Editing a nanobody against ribosomal protein bS20

The starting design is a 121-residue nanobody that sits against a largely helical, positively charged face of bS20, a protein of the bacterial small ribosomal subunit.

Target sequence: MAKSKSAIKRHKQSLKRRTRNRHVRSSVRSAIKEVRSALENRNTEEAGKVLSKAASVISRAGSKGVVHRKTVARKVARLSRAVHKAAPGSA

Starting nanobody: QVQLVESGGGLVQAGGSLRLSCAASGFTPSIITMYWYRQAPGKEREWVAAIRRRSGETRYADSVKGRFTISRDNAKNTVYLQMNSLKPEDTAVYYCNVLRIDEDFDHDEYWGQGTQVTVSA

Computed backbone of the complex, before any changes:
Amino acid sequence: MAKSKSAIKRHKQSLKRRTRNRHVRSSVRSAIKEVRSALENRNTEEAGKVLSKAASVISRAGSKGVVHRKTVARKVARLSRAVHKAAPGSA
Amino acid sequence: QVQLVESGGGLVQAGGSLRLSCAASGFTPSIITMYWYRQAPGKEREWVAAIRRRSGETRYADSVKGRFTISRDNAKNTVYLQMNSLKPEDTAVYYCNVLRIDEDFDHDEYWGQGTQVTVSA
Repeated sequence: MAKSKSAIKRHKQSLKRRTRNRHVRSSVRSAIKEVRSALENRNTEEAGKVLSKAASVISRAGSKGVVHRKTVARKVARLSRAVHKAAPGSA
Repeated sequence: QVQLVESGGGLVQAGGSLRLSCAASGFTPSIITMYWYRQAPGKEREWVAAIRRRSGETRYADSVKGRFTISRDNAKNTVYLQMNSLKPEDTAVYYCNVLRIDEDFDHDEYWGQGTQVTVSA
């Protein structure tokens, strides 16, 4: 028995969503790695620029529904604090 | 999870010395920087010193420069604070803390119980 057209459509949309979500999650992880790399290389000025980029990537993941709004806020706040702690003028 | 255990505090006369230790366990390879902070009664917690795990680069608050030395032993995941020429104003609970980032980064603020340093006149 062939599946209904509705069932086939829902299956294709589910696969597309899963693939998009994996790419979005990978982008978030990569953005966080870039912040870590900037801090490890003692490039605190570049870390501020990379933080802004990471905040954008994480926020877009929230807009796409891949990362919950509260998780977006938490990750951005924690990354910002980490960059602040590494800044020469603060500590 | 990270666990931080401070030790080495005590009572000492002004002009004396103490050496603090902080052992870090858990996800220690992702640690970028290790810190000492202190909190005197009725005051805000303040930064004292920092050391970068990989490079060993150090930074100090102005109030302790020349008197305190931070060091680390990466094999033991331990940071030390050598405190010389102690003054009554150095009296505080001393805390260590870490800067940690990884890919699934859910960084939190772990503050252990701290170790009390009391410097008598």

Residues are numbered sequentially along each chain, not by an antibody scheme. The nanobody's CDR1 and CDR2 loops meet the target from Arg36 to Arg42. Its CDR3 spans the target's Arg29 to Arg36 and a second stretch from Arg74 to Lys85, which CDR1 also reaches. All structures and binding outcomes here are computational estimates, and none has been measured. Each mutant is built from, and compared with, the best design so far, called the incumbent.

The first mutant puts aspartate in place of Glu103 and phenylalanine in place of His107, both in CDR3, and is predicted to impair binding. Glu103 lay against the target's Arg29 and Lys33, while His107 made a backbone hydrogen bond to target Arg78. The mutant cannot be placed reliably, so neither edit can be singled out.

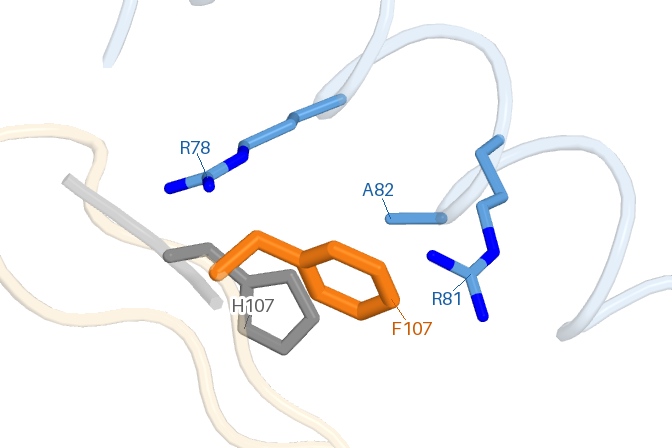
Phenylalanine (orange) in place of His107 (gray), with the target's Arg78, Arg81 and Ala82 (blue). Here and below, any dashes link polar atoms that lie close in one sampled model; the discussion ignores those that don't recur across predictions.

Glycine in place of Ser30 and tyrosine in place of Thr33 in CDR1, with leucine in place of Phe105 in CDR3, give a predicted gain. Position 30 has little contact either way. Tyr33 reaches the target's Ala86, where threonine had no lasting partner. Leu105 keeps phenylalanine's contacts with target Ile32 and Leu79 and adds Lys75. Better nonpolar coverage may explain the gain, and all three edits enter the incumbent.

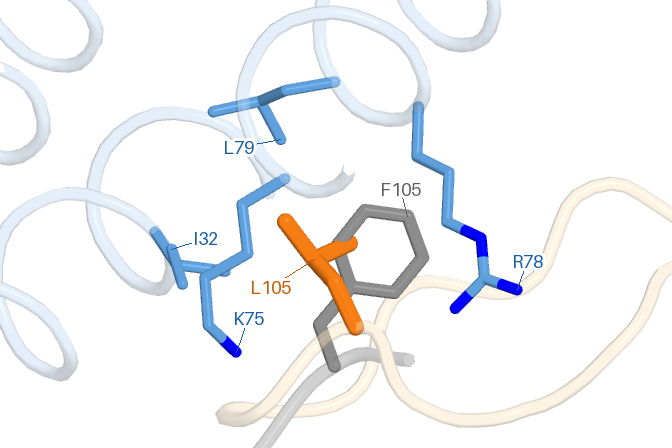
Leucine in place of Phe105, with the target's Ile32, Lys75, Arg78 and Leu79.

In CDR3, leucine in place of Ile101 and phenylalanine in place of both Leu105 and His107 are predicted to be neutral. Histidine only grazed the target's Arg78, whereas Phe107 nestles among target residues including Leu39, Leu79 and Ala82. But the pose shifts: Leu101 loses target Leu79 and Ala82, and Phe105 moves toward target Arg29 and Lys33. Gains and losses may cancel, and the incumbent stays.

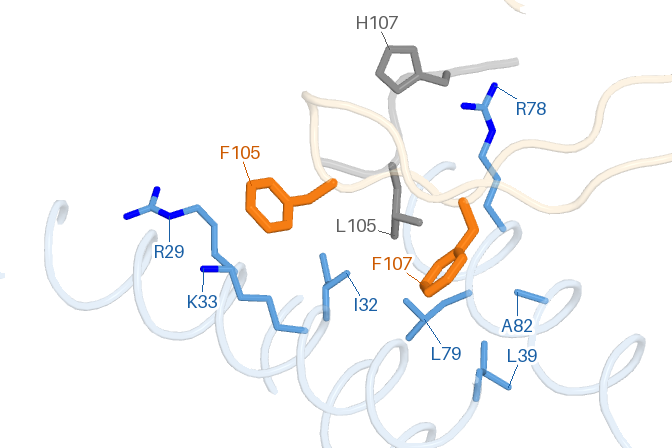
Phenylalanines in place of Leu105 and His107, with target residues including Ile32, Leu39, Leu79 and Ala82.

Phenylalanine in place of Tyr35 in CDR1, with glutamate in place of Arg54 in CDR2, is strongly disfavored by the calculation. Tyr35 rested on the target's Lys85 and hydrogen-bonded to its backbone, and Arg54 bonded to target Asn41. No dependable pose emerges. Glutamate might be repelled by the target's nearby Glu40, but the hydroxyl at 35 disappears at the same time.

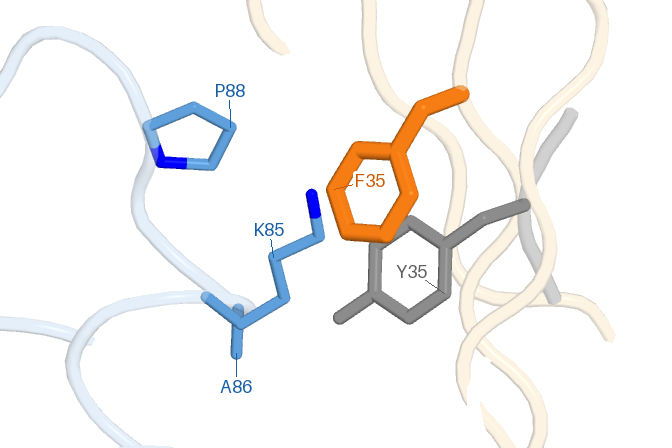
Phenylalanine in place of Tyr35, with the target's Lys85, Ala86 and Pro88.

Glutamate in place of Tyr35 and tyrosine in place of CDR2's Arg52 bring a large predicted loss. The edits remove the ring lying on the target's Lys85 and the arginine that hydrogen-bonded to the target backbone at Leu39, Glu40 and Arg42. The placement is too uncertain to show what either replacement does.

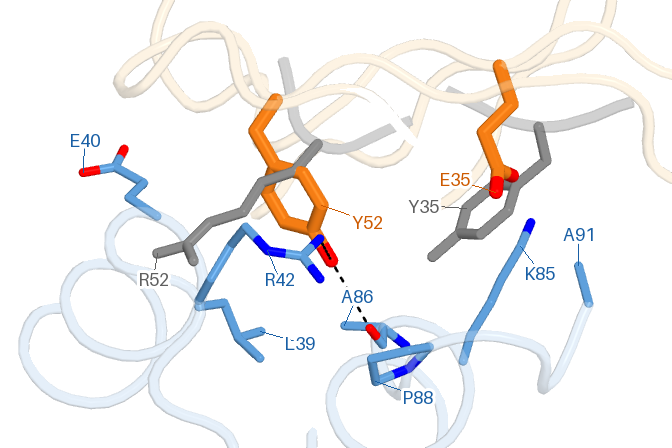
Tyrosine in place of Arg52 and glutamate in place of Tyr35, with target residues including Leu39, Glu40, Arg42 and Lys85.

The next mutant has phenylalanine in place of CDR1's Ile32, proline in place of Arg52 and tyrosine in place of CDR3's Leu99, and is predicted to be deleterious. The nanobody adopts a different pose. Phe32 loses isoleucine's seat on the target's Arg36, Leu39 and Glu40, and Pro52, unable to donate hydrogen bonds, has no steady contact. Position 99 leaves target Ala82 and Ala86 for Leu39, Glu40 and Arg42. The larger rings may not fit the original arrangement.

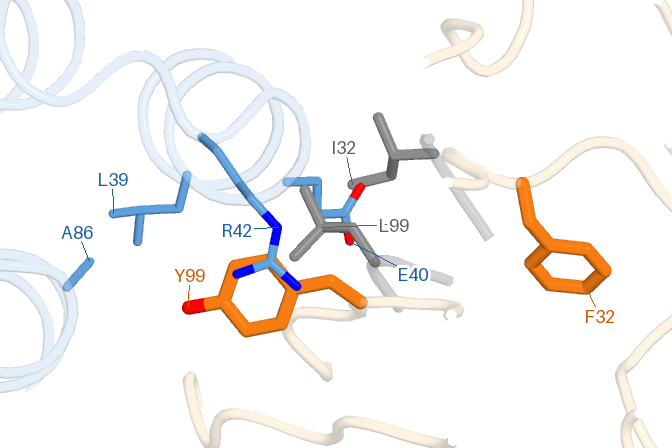
Tyrosine in place of Leu99 and phenylalanine in place of Ile32, with the old binder laid onto the new pose beside the target's Leu39, Glu40, Arg42 and Ala86.

Aspartate in place of Leu99, together with valine in place of His107, is predicted to improve binding. Asp99 retains leucine's contact with the target's Ala82 and adds a salt bridge to target Lys85. Val107 settles against target Arg78 and Leu79, where histidine had little purchase. A charge pair and a compact hydrophobic contact could both contribute, and both edits are carried forward.

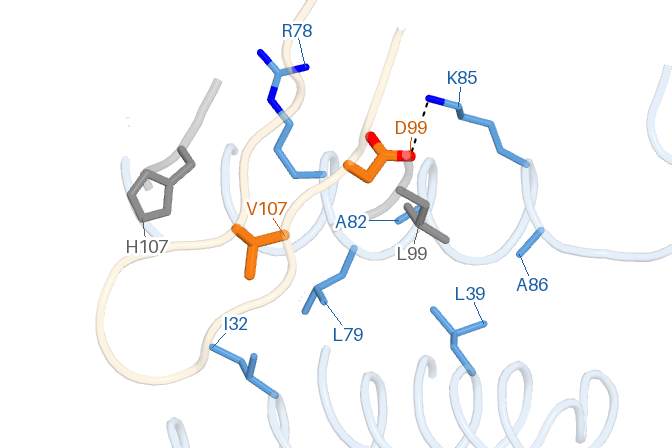
Aspartate in place of Leu99 and valine in place of His107, with target residues including Arg78, Leu79, Ala82 and Lys85.

Phenylalanine in place of both Tyr33 and Tyr35, plus tyrosine in place of CDR2's Arg59, leaves predicted binding about the same. The rings at 33 and 35 still cover the target's Ala86 and Lys85, suggesting that their hydroxyls are dispensable here. Position 59 trades hydrogen bonds to the target backbone from Lys85 to Ala87 for contact with target Pro88. The incumbent is retained.

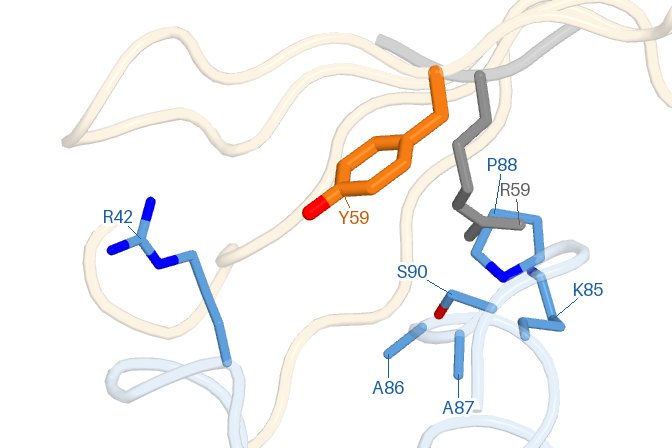
Tyrosine in place of Arg59, with target residues including Lys85, Ala86, Ala87 and Pro88.

Glycine in place of Asp99, on its own, is predicted to impair binding severely. Without a side chain, the position loses both the target's Ala82 and the salt bridge to target Lys85. The pose shifts, and the nanobody's Ile32 comes off target Arg36. The aspartate appears to help hold the wider interface in register.

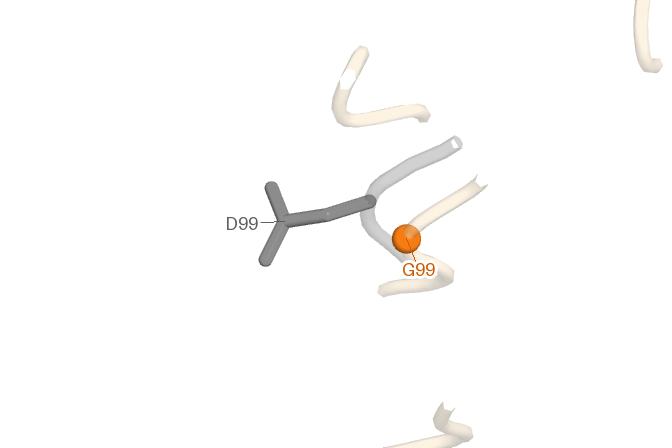
Glycine in place of Asp99, with the old binder laid onto the new pose and no target residue close enough to draw.

With asparagine in place of Asp99, the calculation gives a large predicted loss. Asparagine is nearly the same size but uncharged. It still touches the target's Lys85, yet the salt bridge and the contact with target Ala82 vanish as the pose moves. This suggests that, in this incumbent, the charge itself matters.

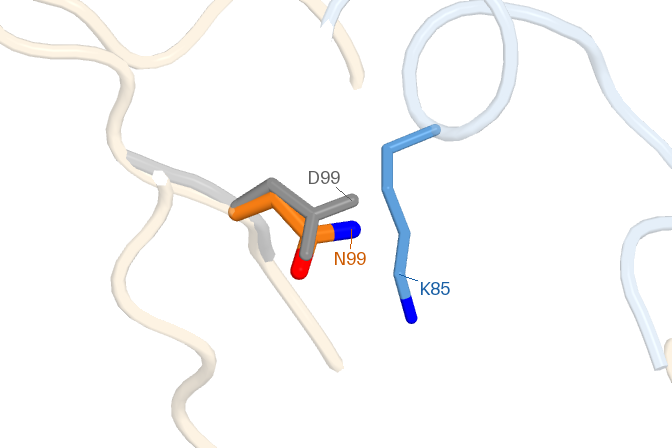
Asparagine in place of Asp99, with the old binder laid onto the new pose beside the target's Lys85.

Glutamate in place of Asp99, paired with leucine in place of Ile101, is heavily disfavored by the calculation. Both old residues touched the target's Ala82, and Ile101 also lay on target Arg36. Although charge is preserved, the mutant finds no convincing pose. Glutamate's extra length or leucine's different branching could be responsible.

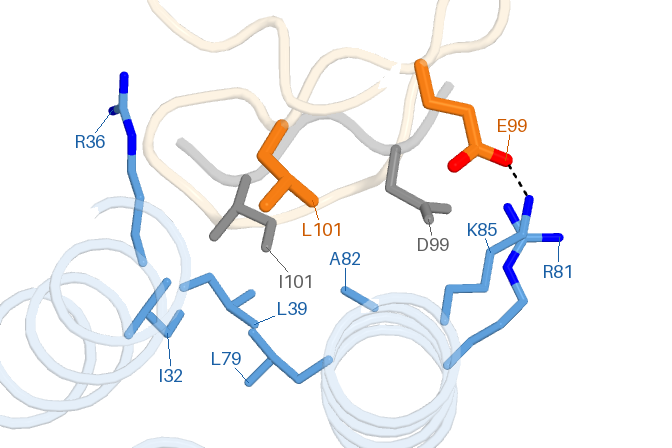
Glutamate in place of Asp99 and leucine in place of Ile101, with target residues including Arg36, Ala82 and Lys85.

Asparagine in place of both Ile32 and Tyr35 is predicted to be highly deleterious. Isoleucine covered the target's Arg36, Leu39 and Glu40, and tyrosine lay along target Lys85. Small polar amides are probably poor substitutes for these hydrophobic surfaces, though there is no trustworthy pose to inspect.

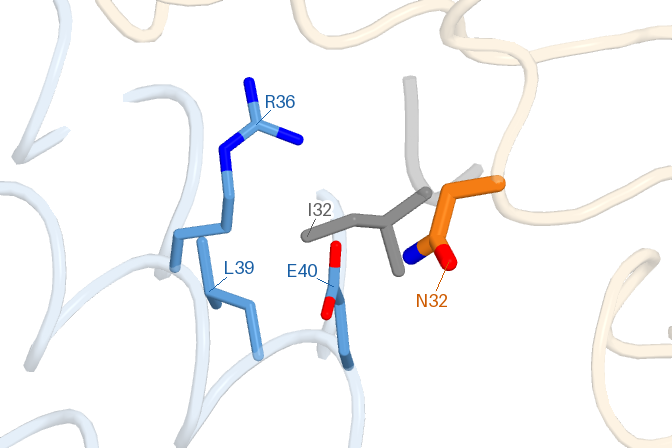
Asparagine in place of Ile32, with the target's Arg36, Leu39 and Glu40.

Glutamine in place of both Asn97 and Asp102 in CDR3 makes little predicted difference. Gln97 preserves the hydrogen bond to the target's Lys85, while Gln102 turns a salt bridge with target Arg36 into a hydrogen bond. Uncharged polar contacts seem adequate here, and the incumbent stands.

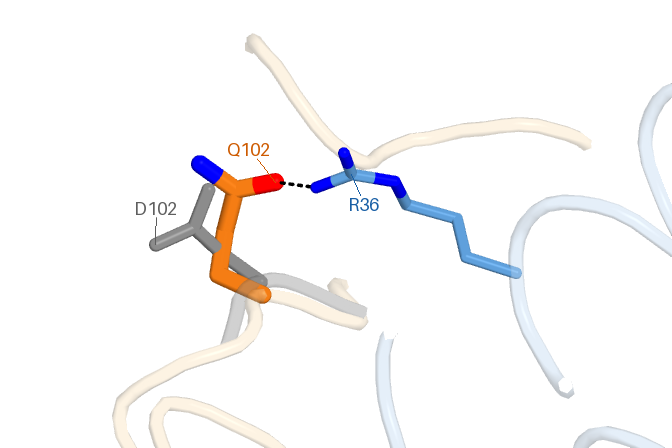
Glutamine in place of Asp102, with the target's Arg36.

A mutant with methionine in place of Tyr35 and lysine in place of Arg52 shows a steep predicted loss. Met35 still touches the target's Lys85. Lys52 keeps a bond to the backbone of target Leu39 and swaps the one to Glu40 for Arg42. Elsewhere, the nanobody's Glu57 loses its salt bridge to target Arg42, and its Ile32 leaves target Arg36. These modest changes do not clearly explain so large a drop.

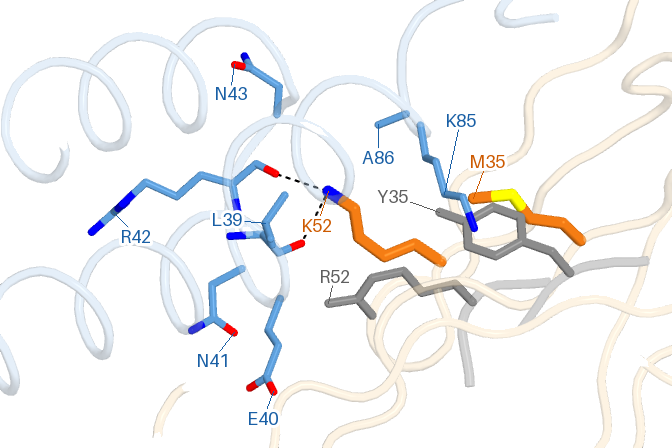
Lysine in place of Arg52 and methionine in place of Tyr35, with target residues including Leu39, Glu40, Arg42 and Lys85.

Asparagine in place of Arg52, alone, is favored by the calculation. Arginine bonded to the target backbone at Leu39 and Glu40 but held a positive charge near target Arg42. Asparagine keeps the Leu39 bond without that charge. The nanobody's Tyr33, Arg54 and Ser55 also gain contacts with target Leu39, Glu40 and Arg42, respectively. Less repulsion and a closer fit are plausible reasons, and this becomes the incumbent.

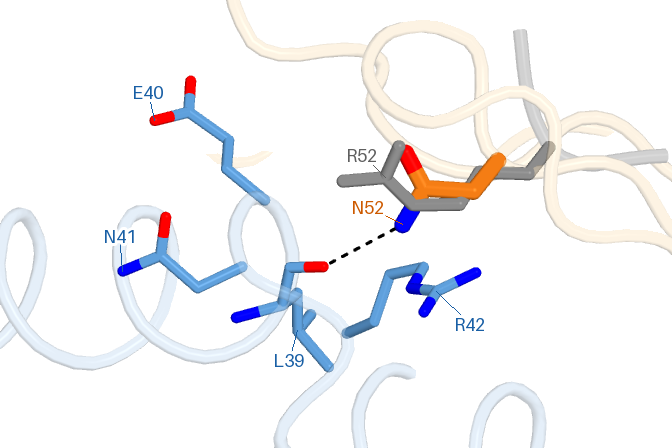
Asparagine in place of Arg52, with the target's Leu39, Glu40, Asn41 and Arg42.

Threonine in place of Tyr33, a return to the starting residue, is predicted to impair binding. The ring spanned the target's Leu39 and Ala86, and threonine holds on to neither. Since phenylalanine was tolerated in an earlier mutant, aromatic bulk seems to be what this position supplies.

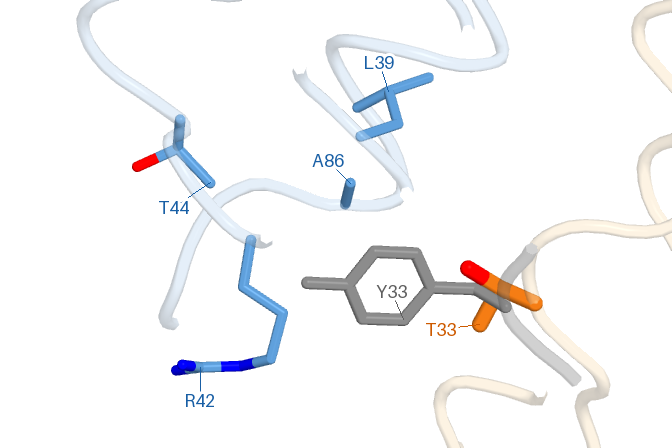
Threonine in place of Tyr33, with the target's Leu39, Arg42, Thr44 and Ala86.

Arginine in place of Tyr35 and methionine in place of Asp99 produce a major predicted loss. Arg35 bonds to the backbone of the target's Lys85 but no longer lies along it. Met99 touches target Ala82, Lys85 and Ala86 without a salt bridge, and the pose shifts. Adding a positive charge and removing a negative one beside a lysine is probably unfavorable.

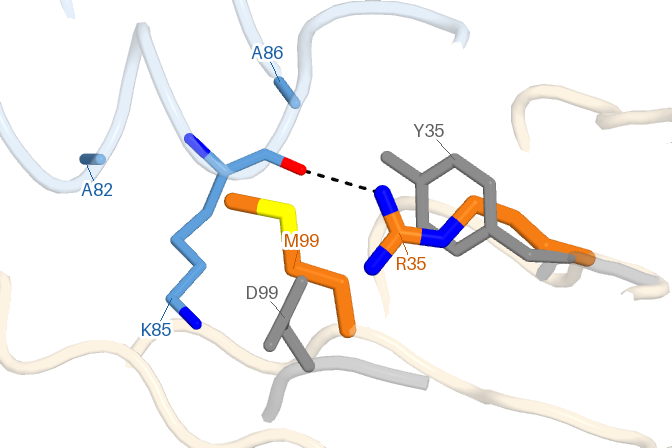
Methionine in place of Asp99 and arginine in place of Tyr35, with the old binder laid onto the new pose beside the target's Ala82, Lys85 and Ala86.

Aspartate in place of CDR2's Glu57, with leucine in place of Ile101, is predicted to be deleterious. Asp57 stays on the target's Arg42 and even gains a salt bridge. Leu101 keeps the backbone hydrogen bond to target Arg36 but loses isoleucine's snug contact with that residue and Ala82. The lost packing may outweigh the new charge pair, though the edits are not tested separately.

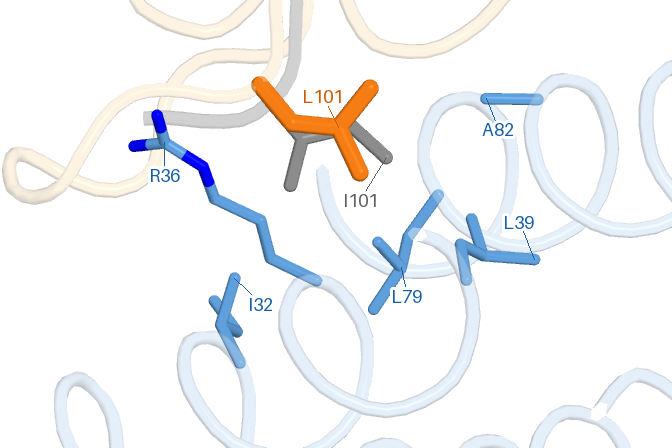
Leucine in place of Ile101, with the target's Ile32, Arg36, Leu39, Leu79 and Ala82.

The best design overall is the incumbent that introduced Asn52, and it also carries Gly30, Tyr33, Asp99, Leu105 and Val107. It is predicted to bind far better than the start, with moderate confidence in the modelled interface.

Final nanobody: QVQLVESGGGLVQAGGSLRLSCAASGFTPGIIYMYWYRQAPGKEREWVAAINRRSGETRYADSVKGRFTISRDNAKNTVYLQMNSLKPEDTAVYYCNVDRIDEDLDVDEYWGQGTQVTVSA

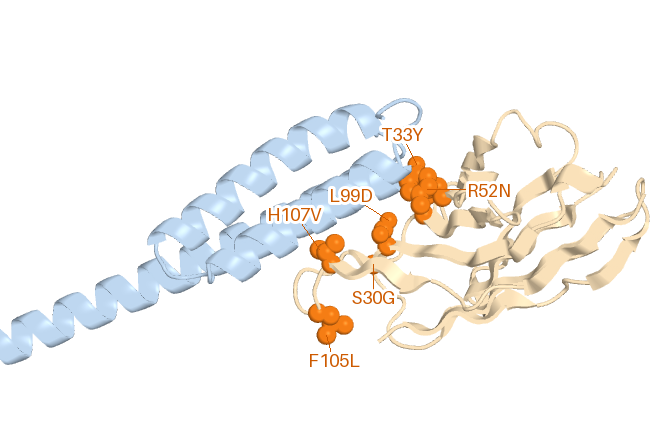
The whole final complex, with the target pale blue, the binder pale orange and side chains that differ from the start as orange spheres.

The predictions favor a binder that covers this target's nonpolar patches and places acids beside its basic residues. The clearest preferences are aspartate at binder position 99 for target Lys85, an aromatic ring at 33 across target Leu39 and Ala86, and asparagine over arginine at 52, near target Arg42. Combined edits give weaker support to a ring at 35, isoleucines at 32 and 101 around target Arg36, and valine at 107 against target Leu79. In the final model, the binder's Glu103, Asp106, Asp108 and Glu109 add salt bridges to the target's arginines and lysines, while its Arg54 pairs with target Glu40. The calculations argue against neutralizing Asp99, shrinking the ring at 33, and combinations that remove the ring at 35 or replace Ile32.